The target is a DsrE family protein from Reinekea, and the binder is an 89-residue minibinder.

Target sequence, possibly one domain of the full protein: MQCNKVFAILSFALTAAVSAENLSPGIVTTSPYVAQIEAHTATELDHILQRVDSILKEEQSYSVSSPVALVLHGAEIQAFLKSNYQQNQALVDLAAKLDAYNAVEIQVCETWMRLNGVDHSQLPPFISTVPYGPAAEAALVDQGYEYF

Starting binder sequence: MKRRELRLLIILKRLEKYFEKASDDDMHWLFPYFEAFFEELGNKKFEKKFREKIEEFFERNSPSGDFRELVKPLMFELKFLFEKFVRRR

Predicted complex (target, then binder):
Amino acid sequence: MQCNKVFAILSFALTAAVSAENLSPGIVTTSPYVAQIEAHTATELDHILQRVDSILKEEQSYSVSSPVALVLHGAEIQAFLKSNYQQNQALVDLAAKLDAYNAVEIQVCETWMRLNGVDHSQLPPFISTVPYGPAAEAALVDQGYEYF
Amino acid sequence: MKRRELRLLIILKRLEKYFEKASDDDMHWLFPYFEAFFEELGNKKFEKKFREKIEEFFERNSPSGDFRELVKPLMFELKFLFEKFVRRR
Repeated sequence: MQCNKVFAILSFALTAAVSAENLSPGIVTTSPYVAQIEAHTATELDHILQRVDSILKEEQSYSVSSPVALVLHGAEIQAFLKSNYQQNQALVDLAAKLDAYNAVEIQVCETWMRLNGVDHSQLPPFISTVPYGPAAEAALVDQGYEYF
Repeated sequence: MKRRELRLLIILKRLEKYFEKASDDDMHWLFPYFEAFFEELGNKKFEKKFREKIEEFFERNSPSGDFRELVKPLMFELKFLFEKFVRRR
């Protein structure tokens, strides 16, 4: 197949370019970040959002060109349900503030939503969704996202 | 260079995006975005006036008030304040 020969050449050139960039000590790059979510609790989520907020408040450290991605796929999603807002007001308001600054990108697993009878209208407007949270997180890491 | 200007622009663009997409019963979700804008602007007099407008709105429109009526004029005020901020710098 003649297309395979062309793709192989382009892939090799791109790999070489990445390797050369990694060997260039004078180049400063900002890696995109994805949150490491292990416990899937509102407390863990709050701690992550507080870390982002403290970075945002430091003037000399705010130069991030991309938001920290949060891929939620467990019970922590319940903290963002509109019906639970009174119990989670501080957490949700912090998330909205960080979204206002484009400091976070909060993504919710559609598989979890389906299994728990949740649709988009039950979540705040700043929440986006992904088909399957664990795969979306893995894809971000494969794209070069570093854990936050 | 213009860290504050960039942050104000980012907040304003996200406000515009959600104002167009949000339903009327979601308009209250925009209030943290307005608060972020005025906090970043760093003008306590404007922040105080904004909070007073919110309080007046709830007193005038309670409890069946149309939040879109409140938010729409605030969006125009924010755009005007941003343009003045950019011109003065």

Everything reported here, structures and effects alike, was computed by a structure prediction model, and no binding was ever measured.

The first variant carried R14Q, in helix 1 of the binder, and its predicted affinity rose. In the starting design, R14 made a salt bridge with the target's D99, hydrogen-bonded to that residue's backbone and to the target's N102, and lay against A100. Q14 gave up the salt bridge and the hydrogen bond to N102, but it still bonded to the backbone of D99, formed a hydrogen bond with the D99 side chain, and stayed against A100 and N102. Elsewhere, the binder's R3 gained a hydrogen bond to the backbone of the target's E59. A likely reason is that a shorter, uncharged polar side chain can satisfy D99 without a full positive charge. R14Q was carried forward, so Q14 belonged to the new parent.

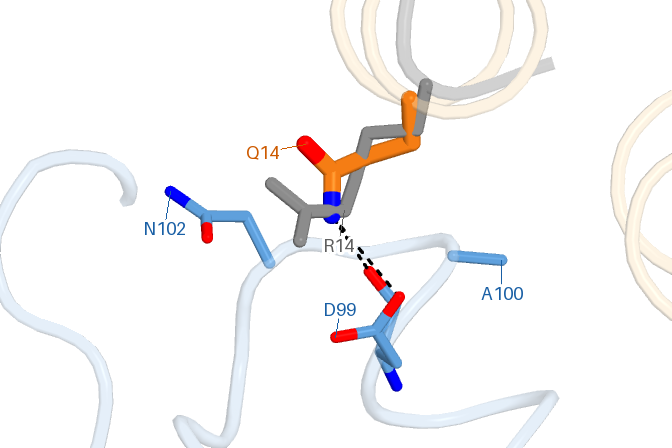
R14Q in close-up, with the old side chain in gray, the new one in orange and the target's D99, A100 and N102 in blue. Only one of the repeated predictions is pictured each time, with dashes for its possible hydrogen bonds; a bond that most other predictions lack is treated as absent in the text.

The same position was then changed again, by Q14I. This variant ranked far lower than its parent. Q14 had held D99 through hydrogen bonds to its backbone and side chain while resting on A100 and N102. With isoleucine there, the model no longer settled on a trustworthy placement for the binder, so no new contacts can be described with confidence. Isoleucine is similar in bulk to glutamine but has no polar group in its side chain, so the lost hydrogen bonding to D99 probably contributed. The parent kept Q14.

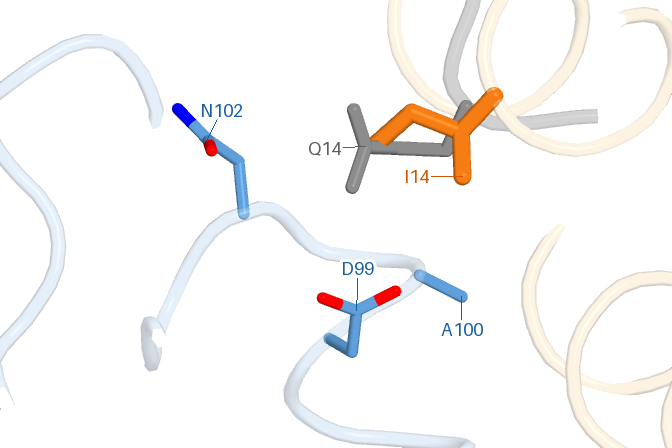
Q14I in close-up, with the target's D99, A100 and N102.

L70F lies in helix 4 of the binder, and it left predicted affinity about where it was. Neither the leucine of the parent nor the phenylalanine of the variant had a lasting contact with the target. The predicted pose did move somewhat, but the ranking did not follow. The simplest inference is that a swap of one hydrophobic side chain for another, away from the interface, has little direct influence on recognition. L70 was retained.

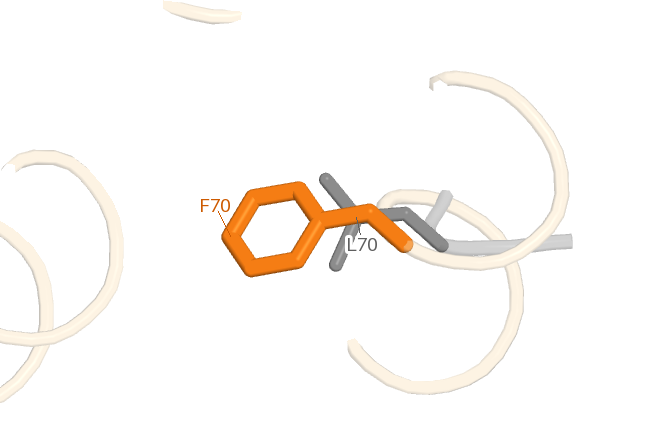
L70F in close-up, a position with no target residue near enough to be drawn.

Next came a double variant, L6A/Y33E, with one substitution in helix 1 of the binder and one in helix 2. It was predicted to impair binding severely. In the parent, L6 touched the target's V64, while Y33 hydrogen-bonded to D99 and lay against D99 and A100. The variant yielded no reliable pose, so neither new side chain can be assigned a contact. Glutamate at position 33 would bring a negative charge towards the acidic D99, a plausible source of trouble, but the two substitutions were made together and the result cannot be divided between them. The parent was unchanged.

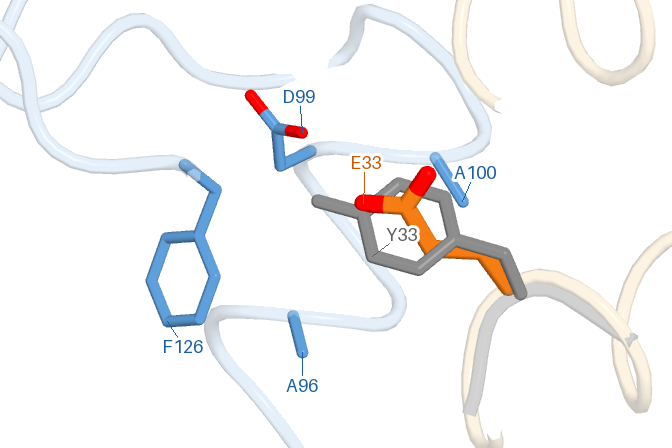
Y33E from the L6A/Y33E variant in close-up, with the target's A96, D99, A100 and F126.

Q14R/M27F put arginine back at position 14 and, in the same variant, replaced a methionine in helix 2 of the binder. Predicted affinity fell sharply. R14 regained its salt bridge with the target's D99 and its hydrogen bond to N102, and it kept the bond to the D99 backbone and the contact with A100. Position 27 had no steady contact with the target before or after. The pose shifted, however: the binder's R3 lost its hold on E59, and its D26 moved off P125. Those losses may matter more than the restored salt bridge, though the variant does not show which substitution caused them. Q14 and M27 both stayed in the parent.

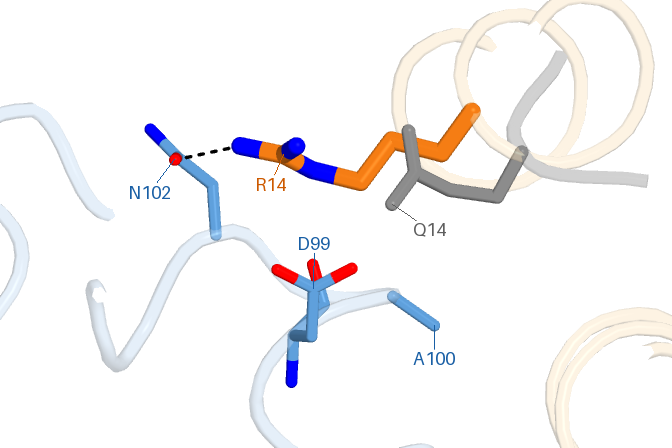
Q14R from the Q14R/M27F variant in close-up, with the target's D99, A100 and N102.

The substitution W29Y, in helix 2 of the binder, was predicted to improve binding. W29 had been lying across a mostly hydrophobic patch of the target made of Y85, V92, P124 and P125, with K82 at its side. Y29 touched exactly the same residues. The contacts therefore do not explain the gain. They show only that tyrosine, a smaller aromatic residue with a hydroxyl group, can cover this patch as tryptophan did. W29Y was carried forward, and the parent now held both Q14 and Y29.

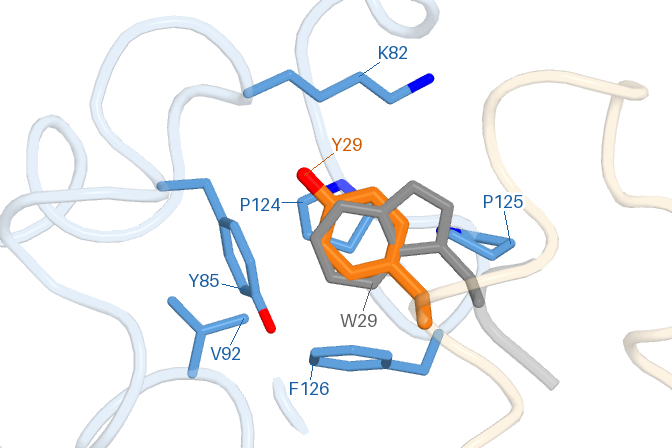
W29Y in close-up, with the target's K82, Y85, V92, P124, P125 and F126.

With L6R, in helix 1 of the binder, the variant ranked level with its parent. L6 had rested against the target's V64, and R6 made no lasting contact at all. On the other side of the interface, the binder's P32 came to touch K97. Exchanging a hydrophobic side chain for a charged one without a clear penalty suggests that the contact with V64 contributes little here and that position 6 is not deeply buried. L6 remained in the parent.

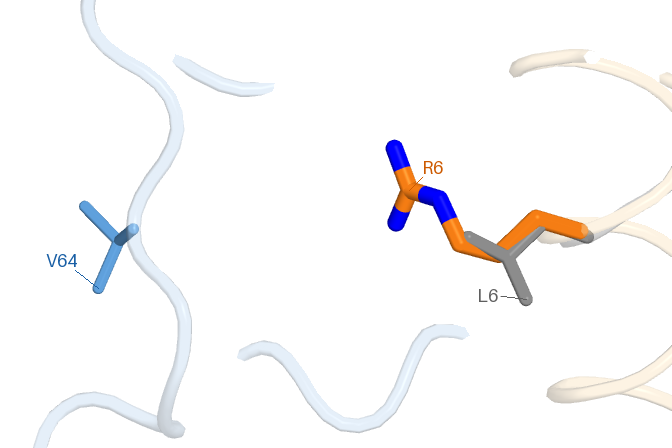
L6R in close-up, with the target's V64.

Q14M/D26Y changed helix 1 and helix 2 of the binder together, and predicted affinity dropped by a large margin. Q14 had hydrogen-bonded to D99, both backbone and side chain; M14 only lay against D99 and A100. D26 had formed a salt bridge with the target's K82 and touched P125, whereas Y26 kept only P125. The neighboring D25 took up a salt bridge with K82, but Y29 lost its contact with that lysine. Methionine cannot replace glutamine's hydrogen bonds, which probably hurt, yet the share owed to D26Y is unknown. Neither substitution was kept.

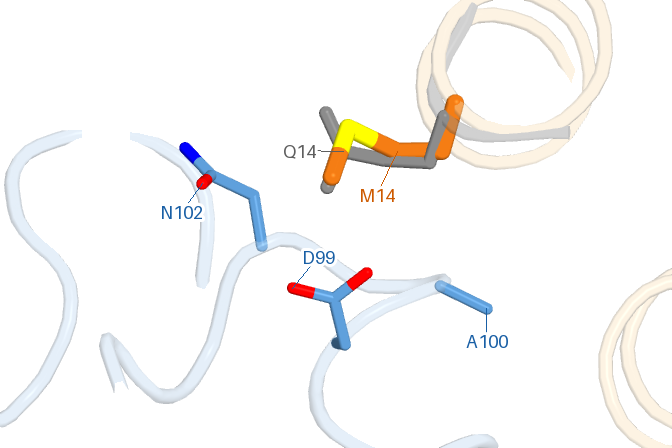
Q14M from the Q14M/D26Y variant in close-up, with the target's D99, A100 and N102.

In R7E/P32R, the charge at position 7 of helix 1 was reversed and a proline in helix 2 of the binder became arginine. The variant ranked lower than its parent. R7 had hydrogen-bonded to the backbone of the target's L56 and E59 and packed against L56 and Y101; E7 kept only the contact with Y101. R32 stayed against D93 and A96 and added a salt bridge with D93. D25 also gained a salt bridge with K82, while I10 let go of V64. The new salt bridges evidently did not make up the difference, and the loss of R7's hydrogen bonds is a reasonable suspect, though not an isolated one. R7 and P32 stayed.

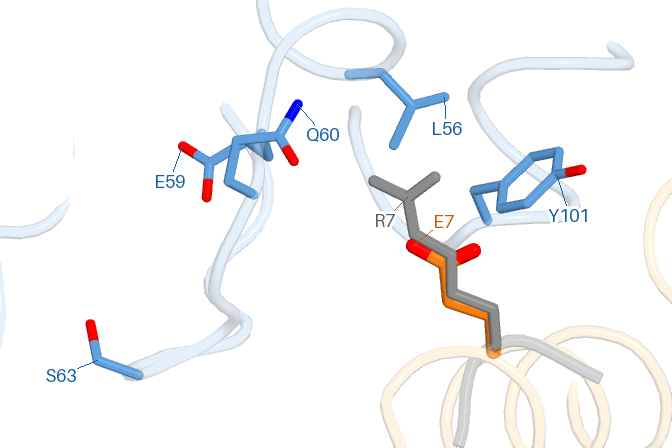
R7E from the R7E/P32R variant in close-up, with the target's L56, E59, Q60, S63 and Y101.

I10L/E40N paired a small change of shape in helix 1 of the binder with the loss of a charge in helix 2, and it was predicted to impair binding. I10 had been touching the target's V64, Y101 and N102; L10 held none of them steadily. N40 kept the hydrogen bond to Y101 that E40 had made and also lay against that tyrosine, and the adjacent E39 gained a hydrogen bond to it. Meanwhile R7 lost its grip on L56, and I11 its contact with A100. Leucine branches differently from isoleucine and may fit this spot less well, but the pairing leaves that unproven. The parent kept I10 and E40.

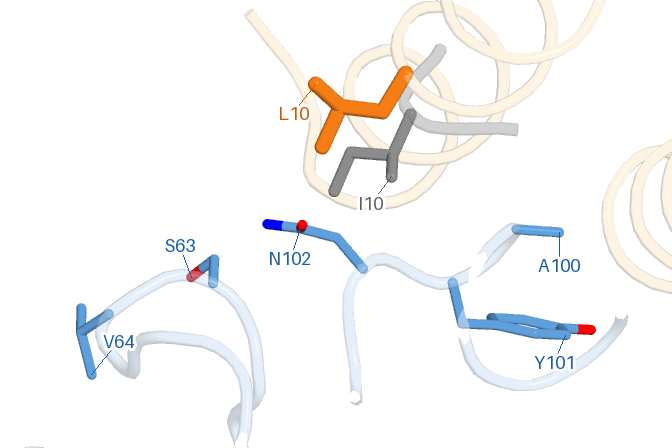
I10L from the I10L/E40N variant in close-up, with the target's S63, V64, A100, Y101 and N102.

L30F, in helix 2 of the binder, brought no real change in ranking. L30 had no steady contact with the target, and F30 only grazed P125. Around it, the binder's Y18 picked up a hydrogen bond to D99 and P32 a contact with K97. Position 30 seems to sit at the margin of the interface, where a larger hydrophobic side chain finds little to hold. L30 was retained.

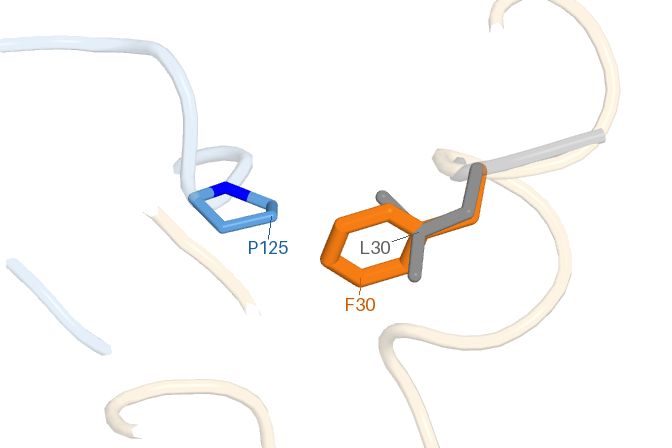
L30F in close-up, with the target's P125.

I10V altered helix 1 of the binder by a single step down in size, and predicted affinity held steady. I10 had touched the target's V64, Y101 and N102; V10 gave up V64 but kept the other two. The pose shifted a little, and P32 reached K97. Valine shares isoleucine's branching close to the backbone, which may be why it could stand in here. The parent still carried I10.

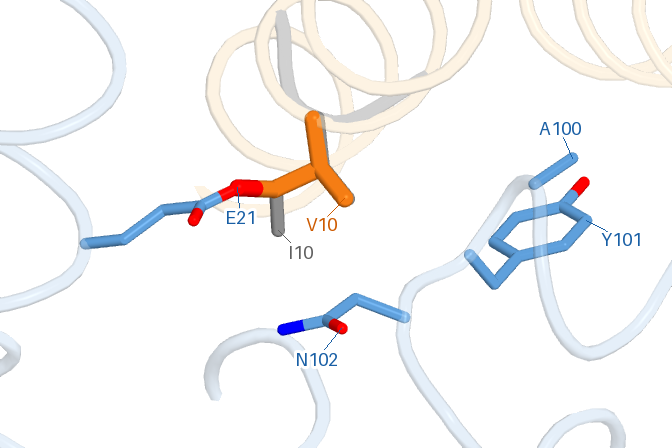
I10V in close-up, with the old binder laid onto the new pose and the target's E21, A100, Y101 and N102.

Y18H/E55S joined a substitution in helix 1 of the binder to one in helix 3, and this variant ranked higher than its parent. Y18 had rested against the target's D99, P125 and F126. H18 gave up P125, stayed on F126 and formed a hydrogen bond with D99. Position 55 had no lasting contact with the target as glutamate or as serine. A smaller aromatic ring that can also bond to an acidic residue would suit this place, so H18 is the likelier contributor, although E55S was never tested apart from it. Both were carried forward, alongside Q14 and Y29.

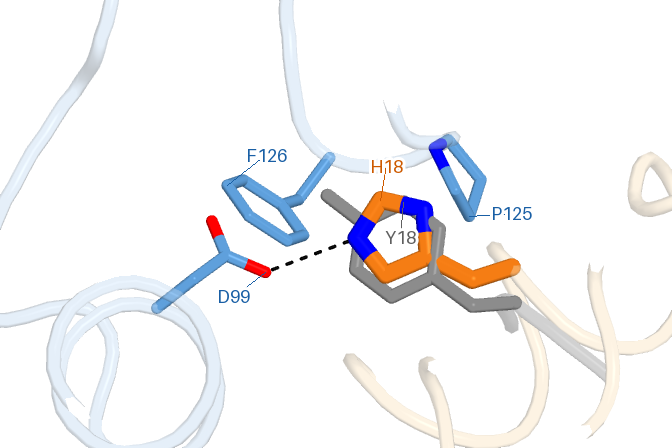
Y18H from the Y18H/E55S variant in close-up, with the target's D99, P125 and F126.

I10V was then repeated in this new parent, and again the predicted affinity was essentially unchanged. As before, valine lost the contact with the target's V64 and kept those with Y101 and N102, and the pose moved slightly. The agreement between two backgrounds suggests that V64 is a minor partner for position 10. Isoleucine remained.

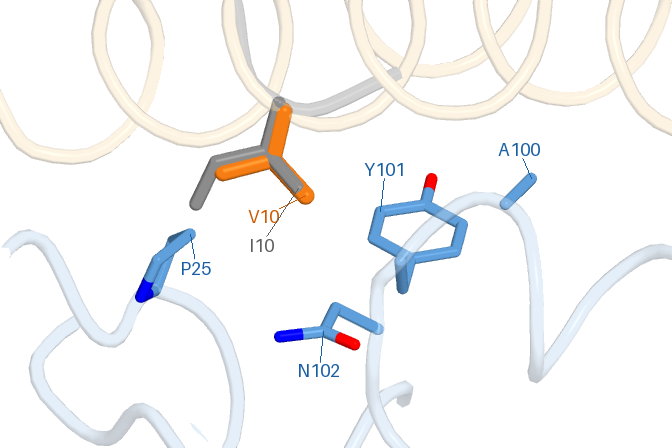
I10V in the later parent in close-up, with the old binder laid onto the new pose and the target's P25, A100, Y101 and N102.

Y33E/E40D placed both of its substitutions in helix 2 of the binder, and it ranked far below its parent. Y33 had hydrogen-bonded to the target's D99 and packed against A96, D99 and A100. E33 kept only A100 and set its negative charge close to that of D99. D40 still touched Y101 but lost the hydrogen bond E40 had made. The pose shifted, parting R3 from Q60 and R7 from Y101. Repulsion between E33 and D99 is the most obvious explanation, though E40D may have added to the damage. Y33 and E40 were kept.

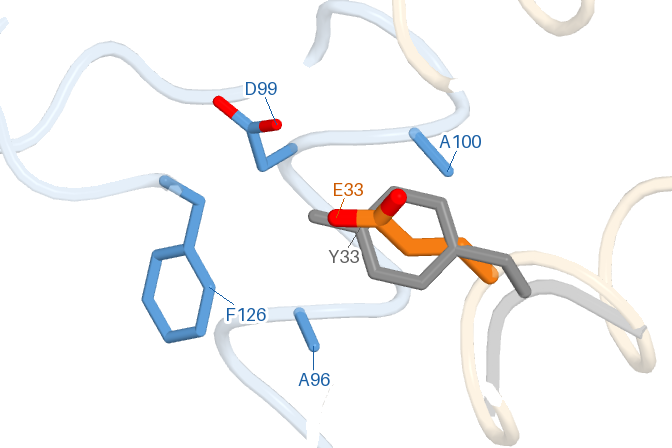
Y33E from the Y33E/E40D variant in close-up, with the target's A96, D99, A100 and F126.

F67L, in helix 4 of the binder, made no appreciable difference to the ranking. Neither side chain had a steady contact with the target. The pose moved, and H18 came to touch P125, without a visible benefit. The site appears too far from the target for the change from aromatic to aliphatic to matter directly. F67 stayed.

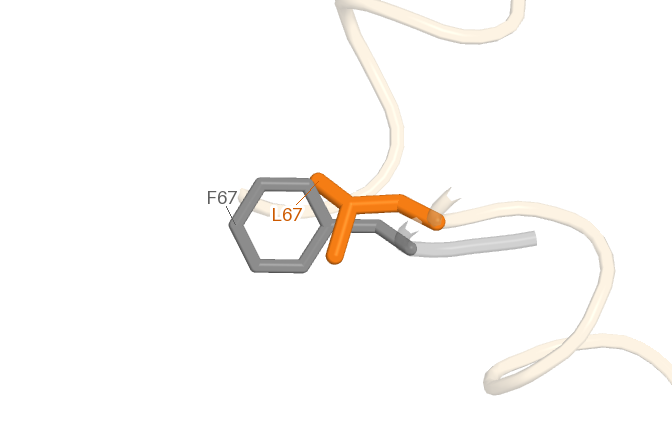
F67L in close-up, a position with no target residue near enough to be drawn.

R88G removed a charged side chain from the loop at the end of the binder, and predicted affinity was again much the same. R88 had no lasting contact with the target and G88 had none either, although the pose shifted. A charge this remote from the interface probably offers the target little. R88 was retained.

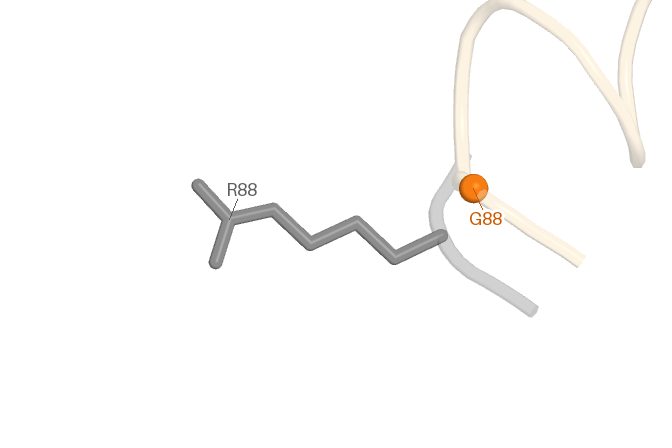
R88G in close-up, a position with no target residue near enough to be drawn.

The best design overall was therefore the parent carrying R14Q, W29Y, Y18H and E55S, which ranked far above the starting design and had a confidently predicted interface.

Final binder sequence: MKRRELRLLIILKQLEKHFEKASDDDMHYLFPYFEAFFEELGNKKFEKKFREKISEFFERNSPSGDFRELVKPLMFELKFLFEKFVRRR

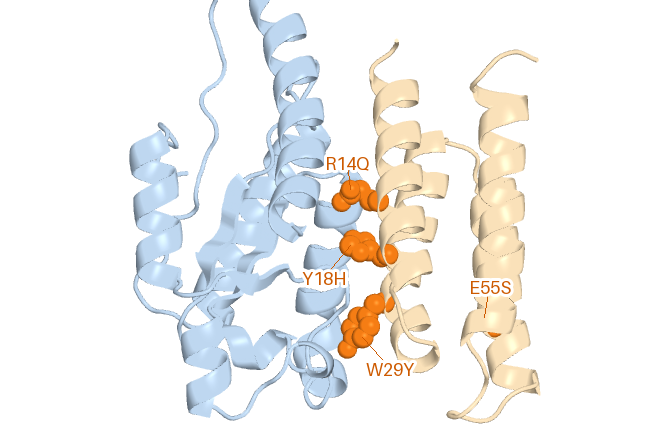
The whole final complex, with the target in pale blue, the binder in pale orange and the side chains that differ from the start as orange spheres.

What this target appears to want, as far as the predictions go, is a binder whose first two helices meet D99 and its surroundings with polar but not acidic groups. Position 14 is the clearest case. Glutamine, which hydrogen-bonds to D99, was favored over arginine in a direct comparison, and isoleucine there was strongly disfavored. Methionine also fared badly, though alongside another change. At position 33, tyrosine is favored for its combination of hydrogen bond and aromatic surface; both variants with glutamate there ranked far lower, each with a second substitution present. Histidine at position 18 looks suitable for reaching D99 and F126 together, with the reservation that it arrived with E55S.

Away from D99, the predictions favor an aromatic residue at position 29 to cover Y85, V92, P124 and P125, with tyrosine ahead of tryptophan. Position 10 accepts isoleucine or valine, both branched and hydrophobic, against Y101 and N102, while leucine is doubtful. An arginine at position 7 that bonds to the backbone of L56, an aspartate at position 26 that pairs with K82, and a glutamate at position 40 that bonds to Y101 are all worth keeping, although each was changed only in company with another residue.

The main things to avoid are negative charge facing D99 and purely hydrophobic side chains where D99 needs a hydrogen-bonding partner. An added salt bridge is no guarantee of a better ranking. Positions 30, 67, 70 and 88, which have little or no contact with the target, tolerated the single changes tried there, as did position 6 when it became arginine; such sites offer more freedom than leverage.